# Antibody replacements around a loop lysine of a GIN domain

A lysine on a loop of the target, its long side chain tipped with positive charge, faced the light chain of the starting antibody Fv. The target was an auto-transporter adhesin head GIN domain-containing protein from Flavobacteriales, possibly represented here by just one domain.

Target sequence: MKTLKILMLLLATVSANLFAQRTIQFGKFTDKDGYPVKGTSFERGFEKQIIVNSYLVSNGNSVTITIPNSPAVNAFQSIVNSKFALQNGEISIVQIQAERKAVSQKIQMTAIKVTSVQLGDGTATIVLEPATLDNVYTGMNGNTR

Starting design: VH: QVQLQESGPGLVKPSETLSLTCTVSGFSLTINDLHWVRQAPGKGLEWLGVIYSPDLPHYNTPFTSRLTISVDTSKNQFSLKLSSVTAADTAVYYCARLEGNDEPHWGQGTLVTVSS VL: EIVLTQSPDFQSVTPKEKVTITCRASQSVDSSLHWYQQKPDQSPKLLIKHASKLESGIPSRFSGSGSGTDFTLTINSLEAEDAATYYCQQDGGYLYTFGQGTKLEIK

Predicted starting complex, target first:
């Protein structure tokens, strides 16, 4: 009896956390000429940034992102396996609870080679090879919109 | 060669729904932006909205309750529906591709008149 | 909403002269400001993107400058075929917006 009550409490706690807080990632990139790579975000404070569905930082600072199919995919495709590089990139990891937004982490990159662009159903998976990668962790200063 | 072509009725009665189709060729609808822009006679350009494939529409604020933009990738078509029209909705309607690496592409435009 | 205000609304100009059109944004759009030309019964044609980048195939007499809120389109040595309406357009903010237009006529 006590074991079942503890399990149900743990399940309710996990479920509440899943629904009460969500994480969104946005990407802000500049192309080889320094112009913005436009994304599809209409989120306040992150307008026209790239929605990043998922990201993975691998050994050697390789970064794999999955983004919605959008015109931004063409920007990455145009330089894939070429001598050209994106000048700058930043992935913002944003915590959302109720209507409050807080950037908890930024992944900052420079001189970014693109080594793969793979189209999927509704998304594209892109492999980035930056010359530099810095993780910046921030305290919770709300960027409310 | 990228091409966009608007089509639909040139005359719509007040209070009815304005319905237009843009047929596209020369690029994939799955990774592109499709915009609607209109121009009332003798007036400036007015952005109505965009759809990103597969189903990510965004509308200009005055139109959020009346405007629907959709895409049918199997037909290389996207559409505009504007409900409850008035004479103020009389305009030339353009479909356009405005984002990405290449030059923007505009349809030729189609005049829609709202009149009894 | 970002409002773009062009000046002047209308200008009548002599061929070969310099023409300056301004666009002021109600909020900063950084360099996300573009210039279009539209002739009667034609679709808009992009001249300048990112405030100052001349589009391929556009004559070098066209140039753009500015950033943030204040932008300028310049036509050095106006040609007769430059009679048109000119629009600035921004995509740096929440929505896409156009200026009200500047009509150029040739004397």

That lysine, target K38, lay in a loop region with Y35, F42 and K48, and the site extended to helical residues including target P71. Antibody residues are labelled heavy-chain or light-chain and numbered sequentially along each chain. All structures and outcomes were computed rather than measured, so real binding may differ.

## Heavy-chain T30N + light-chain S32E

In the starting design, heavy-chain T30 grazed target N69, while light-chain S32, in CDR-L1, hydrogen-bonded to target K38. With asparagine and glutamate in their places, predicted binding was stronger, and this mutant became the best design so far.

The glutamate formed a salt bridge with target K38 and packed against both it and P36, while the asparagine stayed peripheral. Charge pairing was the likely benefit, although neither replacement was tested alone.

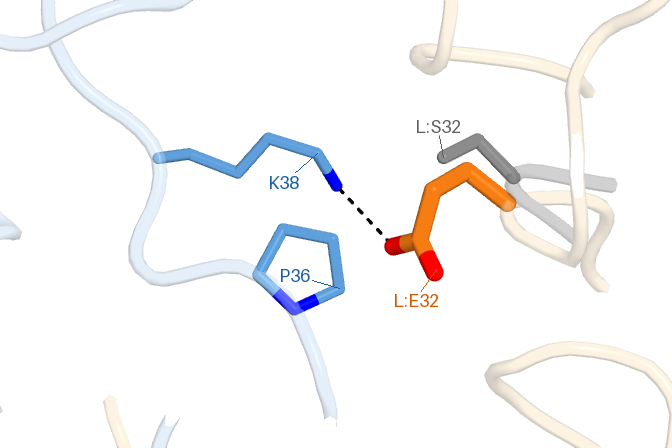
Light-chain S32E is shown with the old side chain in gray, the new one in orange, and target P36 and K38 in blue. The close-ups each come from a single predicted structure, whose polar contacts are dashed; the text counts only contacts that most of the models share.

## Heavy-chain N30T + R97K

Heavy-chain N30, at the edge of target N69, returned to threonine, and heavy-chain R97, which just reached target N74 from CDR-H3, became lysine. The modelled interaction was about the same, and the mutant was not kept.

Neither new residue held a steady target contact, suggesting that these positions contributed little.

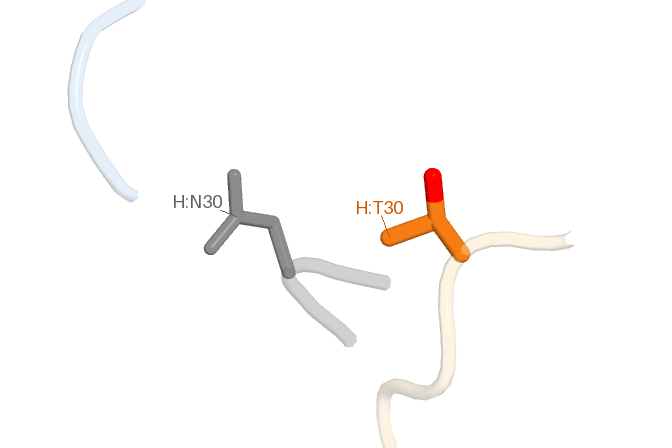
Heavy-chain N30T is shown with the old binder overlaid on the new pose and no target residue near enough to draw.

## Heavy-chain Y52N + H58Y

Both replacements fell in CDR-H2, where heavy-chain Y52 rested against target T40 and P71, and heavy-chain H58 against target F42. The pair was predicted to diminish binding and was dropped.

The new tyrosine still met target F42, but the asparagine only brushed target T40. The pose shifted, and light-chain L95 and Y96 lost contacts with target K48. Removing the broad ring at heavy-chain position 52 may have unseated the antibody.

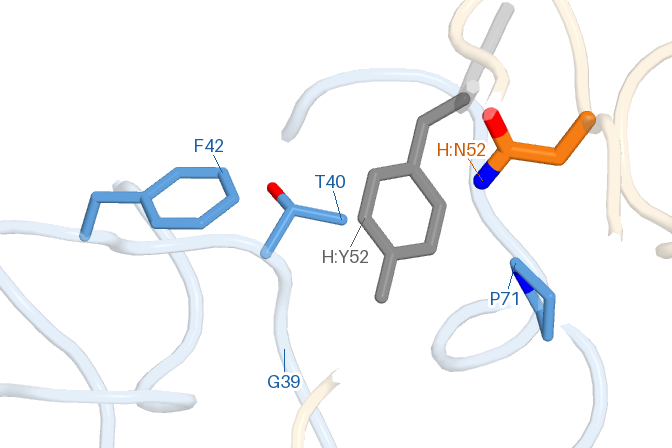
Heavy-chain Y52N is shown with target G39, T40, F42 and P71.

## Heavy-chain Y52L + light-chain Y94F

Leucine replaced the heavy-chain tyrosine lying against target T40 and P71, while light-chain Y94, which contacted target E47 from CDR-L3, lost its hydroxyl. Predicted binding was weaker, so both tyrosines stayed.

The phenylalanine settled against target F42, but the leucine hardly reached target T40, and the pose moved again. Hydrophobicity alone seemed a poor substitute for a flat ring, although the light-chain replacement may have shared the blame.

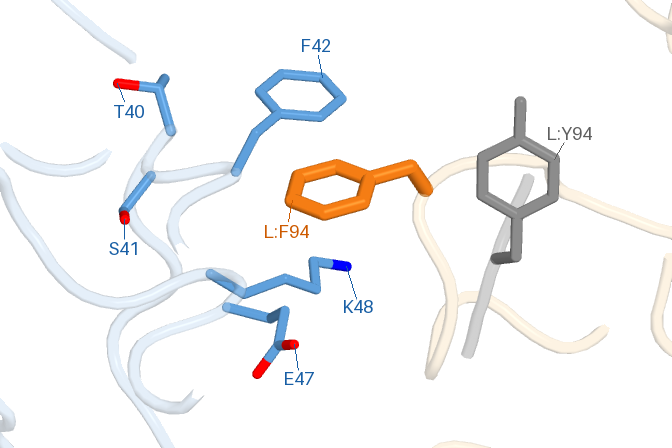
Light-chain Y94F is shown with target T40, S41, F42, E47 and K48, with the old binder overlaid on the new pose.

## Heavy-chain S53V + N101G

Heavy-chain S53 lightly touched target N69, and heavy-chain N101 leaned on target A75 in a helix. Changing them to valine and glycine left predicted binding essentially unchanged, and neither was adopted.

The valine remained marginal, and the glycine had no lasting contact. Packing against target A75 therefore appeared dispensable.

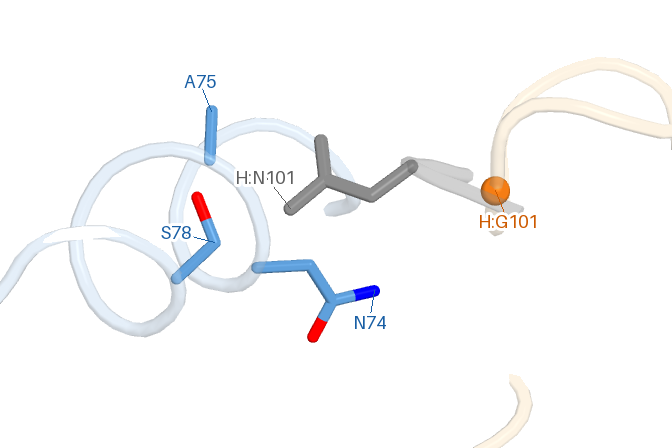
Heavy-chain N101G is shown with target N74, A75 and S78.

## Heavy-chain N30T + light-chain L95P

Heavy-chain N30, grazing target N69, again became threonine. Proline replaced light-chain L95, which packed against target F42 and made a backbone hydrogen bond to target K48. The modelled interaction got stronger, making this the best design so far.

Neither new residue steadily touched the target, but other contacts rearranged. Heavy-chain E99 gained a salt bridge to target K48 as light-chain backbone bonds to that lysine disappeared. Light-chain Y94 moved from target E47 to F42, and light-chain D91 packed against target K38. Proline restricts the backbone and may have favored a better-fitting CDR-L3 shape.

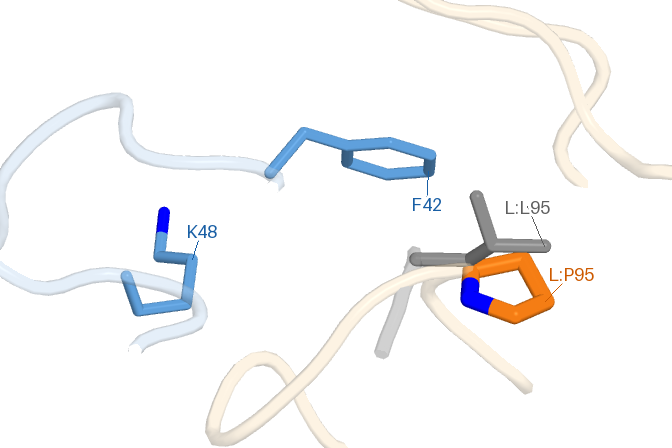
Light-chain L95P is shown with target F42 and K48.

## Heavy-chain H58N + light-chain Y94D

This mutant replaced rings that flanked target F42: heavy-chain H58 and light-chain Y94, which also lay against target K48. Predicted binding was much weaker, and the pair was rejected.

The asparagine maintained packing with target F42, whereas the aspartate only skimmed target F42 and E47. Lost aromatic packing and a negative charge near a target glutamate were both plausible costs.

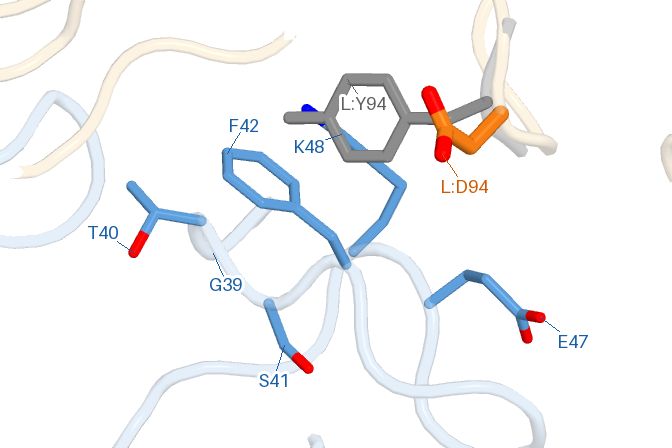
Light-chain Y94D is shown with target residues including F42, E47 and K48.

## Heavy-chain H58Q + light-chain K53T

Glutamine replaced heavy-chain H58 against target F42, and threonine replaced light-chain K53, then in faint contact with target Y35. The modelled interaction got weaker, so neither was retained.

The glutamine still packed against target F42, and the threonine gained a hydrogen bond to target Y35. These contacts did not explain the decline.

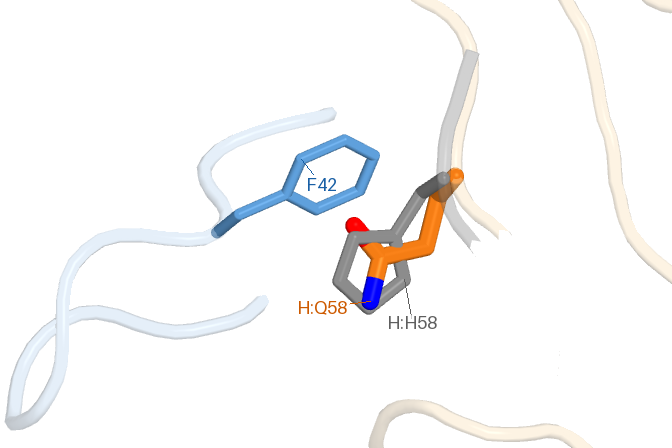
Heavy-chain H58Q is shown with target F42.

## Heavy-chain Y52R + light-chain D91R

Arginines replaced heavy-chain Y52, which covered target T40 and P71, and light-chain D91, which formed a salt bridge with target K38. They were predicted to diminish binding greatly and were discarded.

The antibody could not be placed reliably, so new contacts were unknown. Repulsion from target K38 and loss of the tyrosine ring were reasonable suspects.

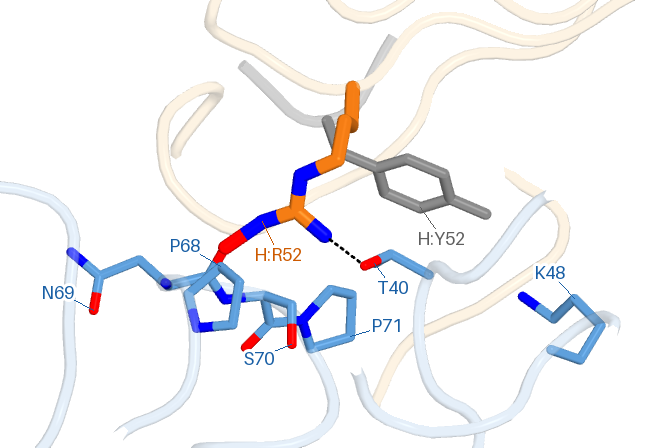
Heavy-chain Y52R is shown with target residues including T40, K48 and P71.

## Light-chain E32A + D91N

Light-chain E32 and D91, both salt-bridged to target K38, became neutral alanine and asparagine. Predicted binding was far weaker, and the acids stayed.

Both new residues made only glancing contact with that lysine. Because asparagine is close to aspartate in size, the result pointed toward charge, although alanine also gave up the glutamate's packing against target P36.

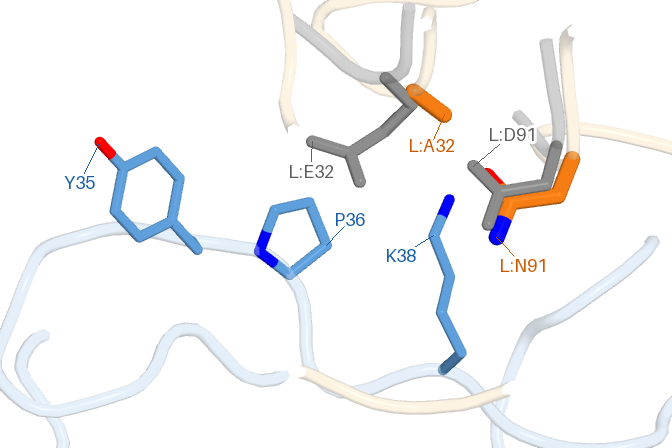
Light-chain E32A + D91N is shown with target Y35, P36 and K38.

## Light-chain H50I + G92Q

Light-chain H50, in CDR-L2, lay against target Y35, and light-chain G92 just reached target K48. With isoleucine and glutamine there, the modelled interaction got much weaker, and the mutant was set aside.

The isoleucine still met target Y35, the glutamine brushed target E47 and K48, and light-chain E32 lost its packing against target P36. A branched side chain may have fitted less well than a flat ring, but these modest changes left the size of the loss unexplained.

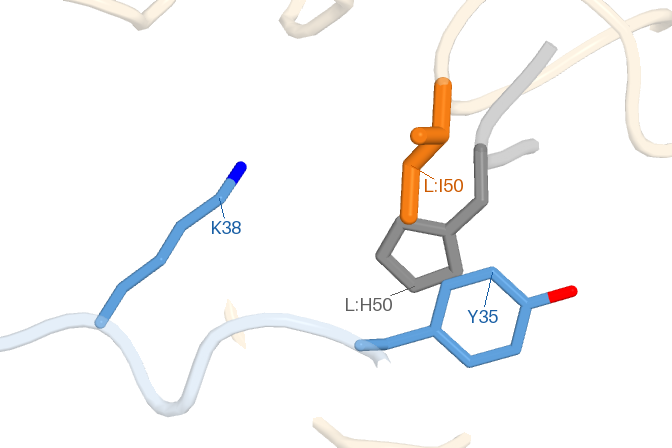
Light-chain H50I is shown with target Y35 and K38.

## Heavy-chain Y52R + light-chain Y96R

Here arginines replaced heavy-chain Y52, against target T40 and P71, and light-chain Y96, which packed against target K48 and hydrogen-bonded to it. Predicted binding was far weaker than for the best design so far, which stood.

No dependable pose emerged, as in the earlier mutant containing heavy-chain Y52R. Trading rings for positive charges near target K48 probably harmed both shape and charge matching.

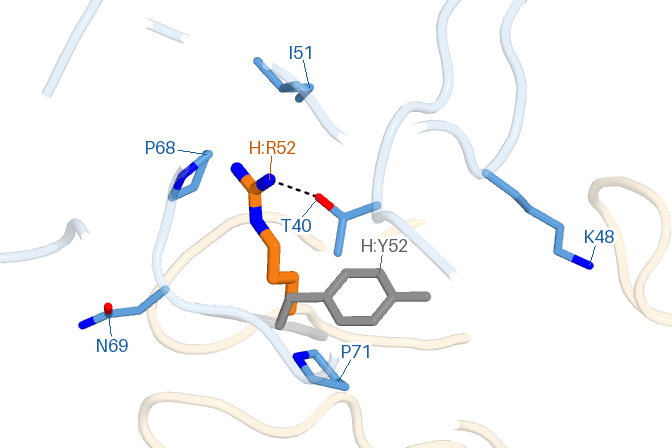
Heavy-chain Y52R is shown with target residues including T40, K48, I51 and P71.

## Light-chain H34N + G92D

Light-chain H34 and G92 sat at the fringes of target K38 and K48, respectively. Replacing them with asparagine and aspartate was predicted to boost binding, and this mutant became the best design so far.

The asparagine had no steady contact, and the aspartate only grazed target E47 and K48. Light-chain D91 exchanged its packing against target K38 for a backbone hydrogen bond. Extra negative charge near the lysines may have helped, but no new salt bridge appeared, and neither replacement could be credited alone.

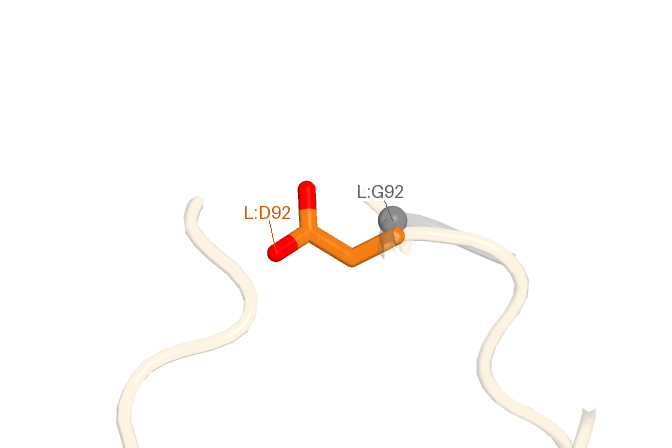
Light-chain G92D is shown with no target residue near enough to draw.

## Light-chain E32N + G93Y

Light-chain E32 packed against target P36 and paired with target K38, while light-chain G93 lightly touched target K48. Asparagine and tyrosine at these positions made the modelled interaction much weaker and were not carried forward.

The tyrosine gained packing against target E47, but the asparagine offered target K38 only a hydrogen bond, as the starting serine had. Losing the salt bridge probably mattered, although replacing a flexible glycine could also have strained CDR-L3.

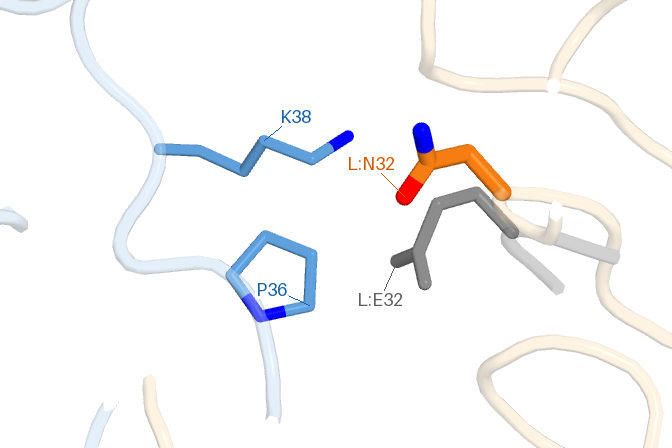
Light-chain E32N is shown with target P36 and K38.

## Heavy-chain N32Y + light-chain Y94H

Tyrosine replaced heavy-chain N32, which hydrogen-bonded to the backbone of target S70 and packed against it and P71. Histidine replaced light-chain Y94 against target F42 and K48. Predicted binding held about level, and the best design so far was unchanged.

The histidine preserved both contacts, suggesting that another ring could serve. The new tyrosine merely brushed target P71, but heavy-chain I31 gained packing along target N69, S70 and P71, perhaps compensating.

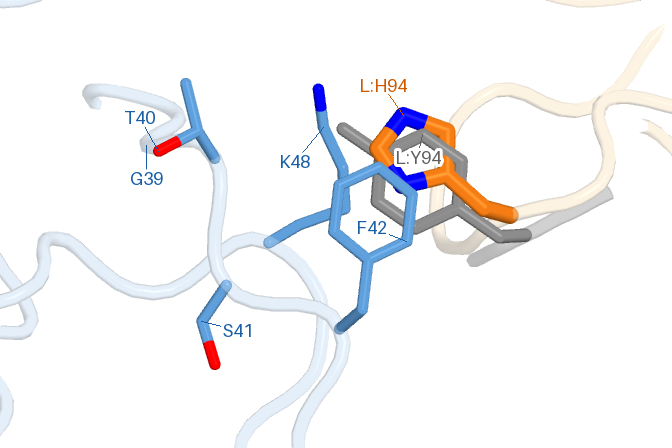
Light-chain Y94H is shown with target G39, T40, S41, F42 and K48.

## Heavy-chain L56V + N101D

Heavy-chain L56 rested on target F42, and heavy-chain N101 skirted target N74, A75 and S78. Valine and aspartate made no clear difference to predicted binding and were not kept.

The valine scarcely reached target F42, and the aspartate grazed target N74. Heavy-chain N32 lost its contacts while heavy-chain I31 gained packing against target N69, again suggesting an adaptable edge of the interface.

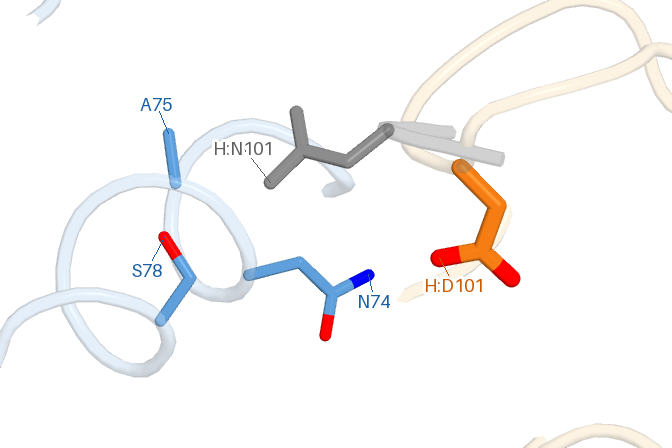
Heavy-chain N101D is shown with target N74, A75 and S78.

## Light-chain D91W + Y94R

Light-chain D91 held target K38 through a salt bridge and a backbone hydrogen bond, and light-chain Y94 lay against target F42 and K48. Tryptophan and arginine were predicted to diminish binding sharply, and the mutant was dropped.

The tryptophan packed against target K38 and the arginine against target F42, but the polar bonds were gone, as were the contacts of heavy-chain N32. Bulk apparently could not replace charge pairing, and the added positive charge may have compounded the loss.

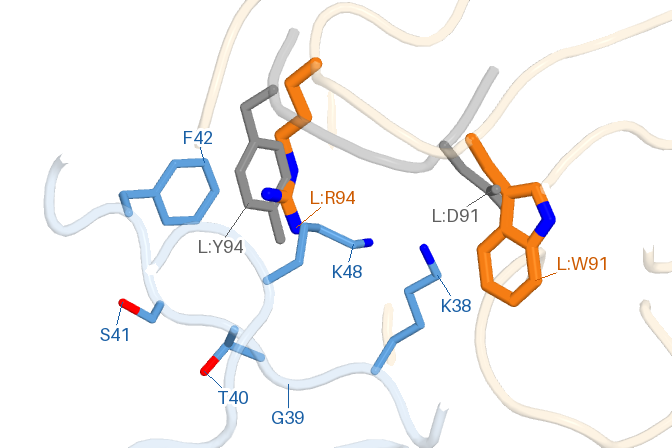
Light-chain D91W + Y94R is shown with target residues including K38, F42 and K48.

## The design with light-chain S32E + H34N + G92D + L95P

The overall best design carried these four replacements and the starting heavy chain. Its predicted binding was far stronger than the start's, and its interface was modelled with confidence.

Final design: VH: QVQLQESGPGLVKPSETLSLTCTVSGFSLTINDLHWVRQAPGKGLEWLGVIYSPDLPHYNTPFTSRLTISVDTSKNQFSLKLSSVTAADTAVYYCARLEGNDEPHWGQGTLVTVSS VL: EIVLTQSPDFQSVTPKEKVTITCRASQSVDSELNWYQQKPDQSPKLLIKHASKLESGIPSRFSGSGSGTDFTLTINSLEAEDAATYYCQQDDGYPYTFGQGTKLEIK

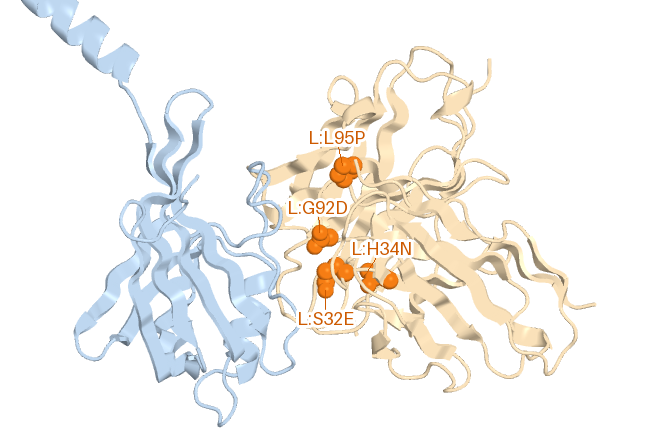
The whole final complex is shown with the target in pale blue, the binder in pale orange, and side chains that differ from the start as orange spheres.

Above all, the predictions favored acidic side chains around the target's lysines: light-chain E32 and D91 for target K38, and heavy-chain E99 for target K48. They also favored light-chain P95 and the light-chain N34 and D92 pair, whose contributions were probably indirect.

Rings supplied much of the favored packing. Heavy-chain Y52 spanned target T40, F42 and P71, light-chain Y96 met target K48, and tyrosine or histidine at light-chain position 94 contacted target F42 and K48. Less direct evidence supported keeping heavy-chain H58 against target F42 and light-chain H50 against target Y35. Heavy-chain positions 30, 32, 53, 56, 97 and 101 appeared tolerant of the replacements tried.

Because replacements came in pairs, these individual preferences remained inferences. Taken together, the predictions argued against neutralizing the acids at target K38, removing the rings at heavy-chain position 52 or light-chain position 94, and placing arginine near the target's lysines.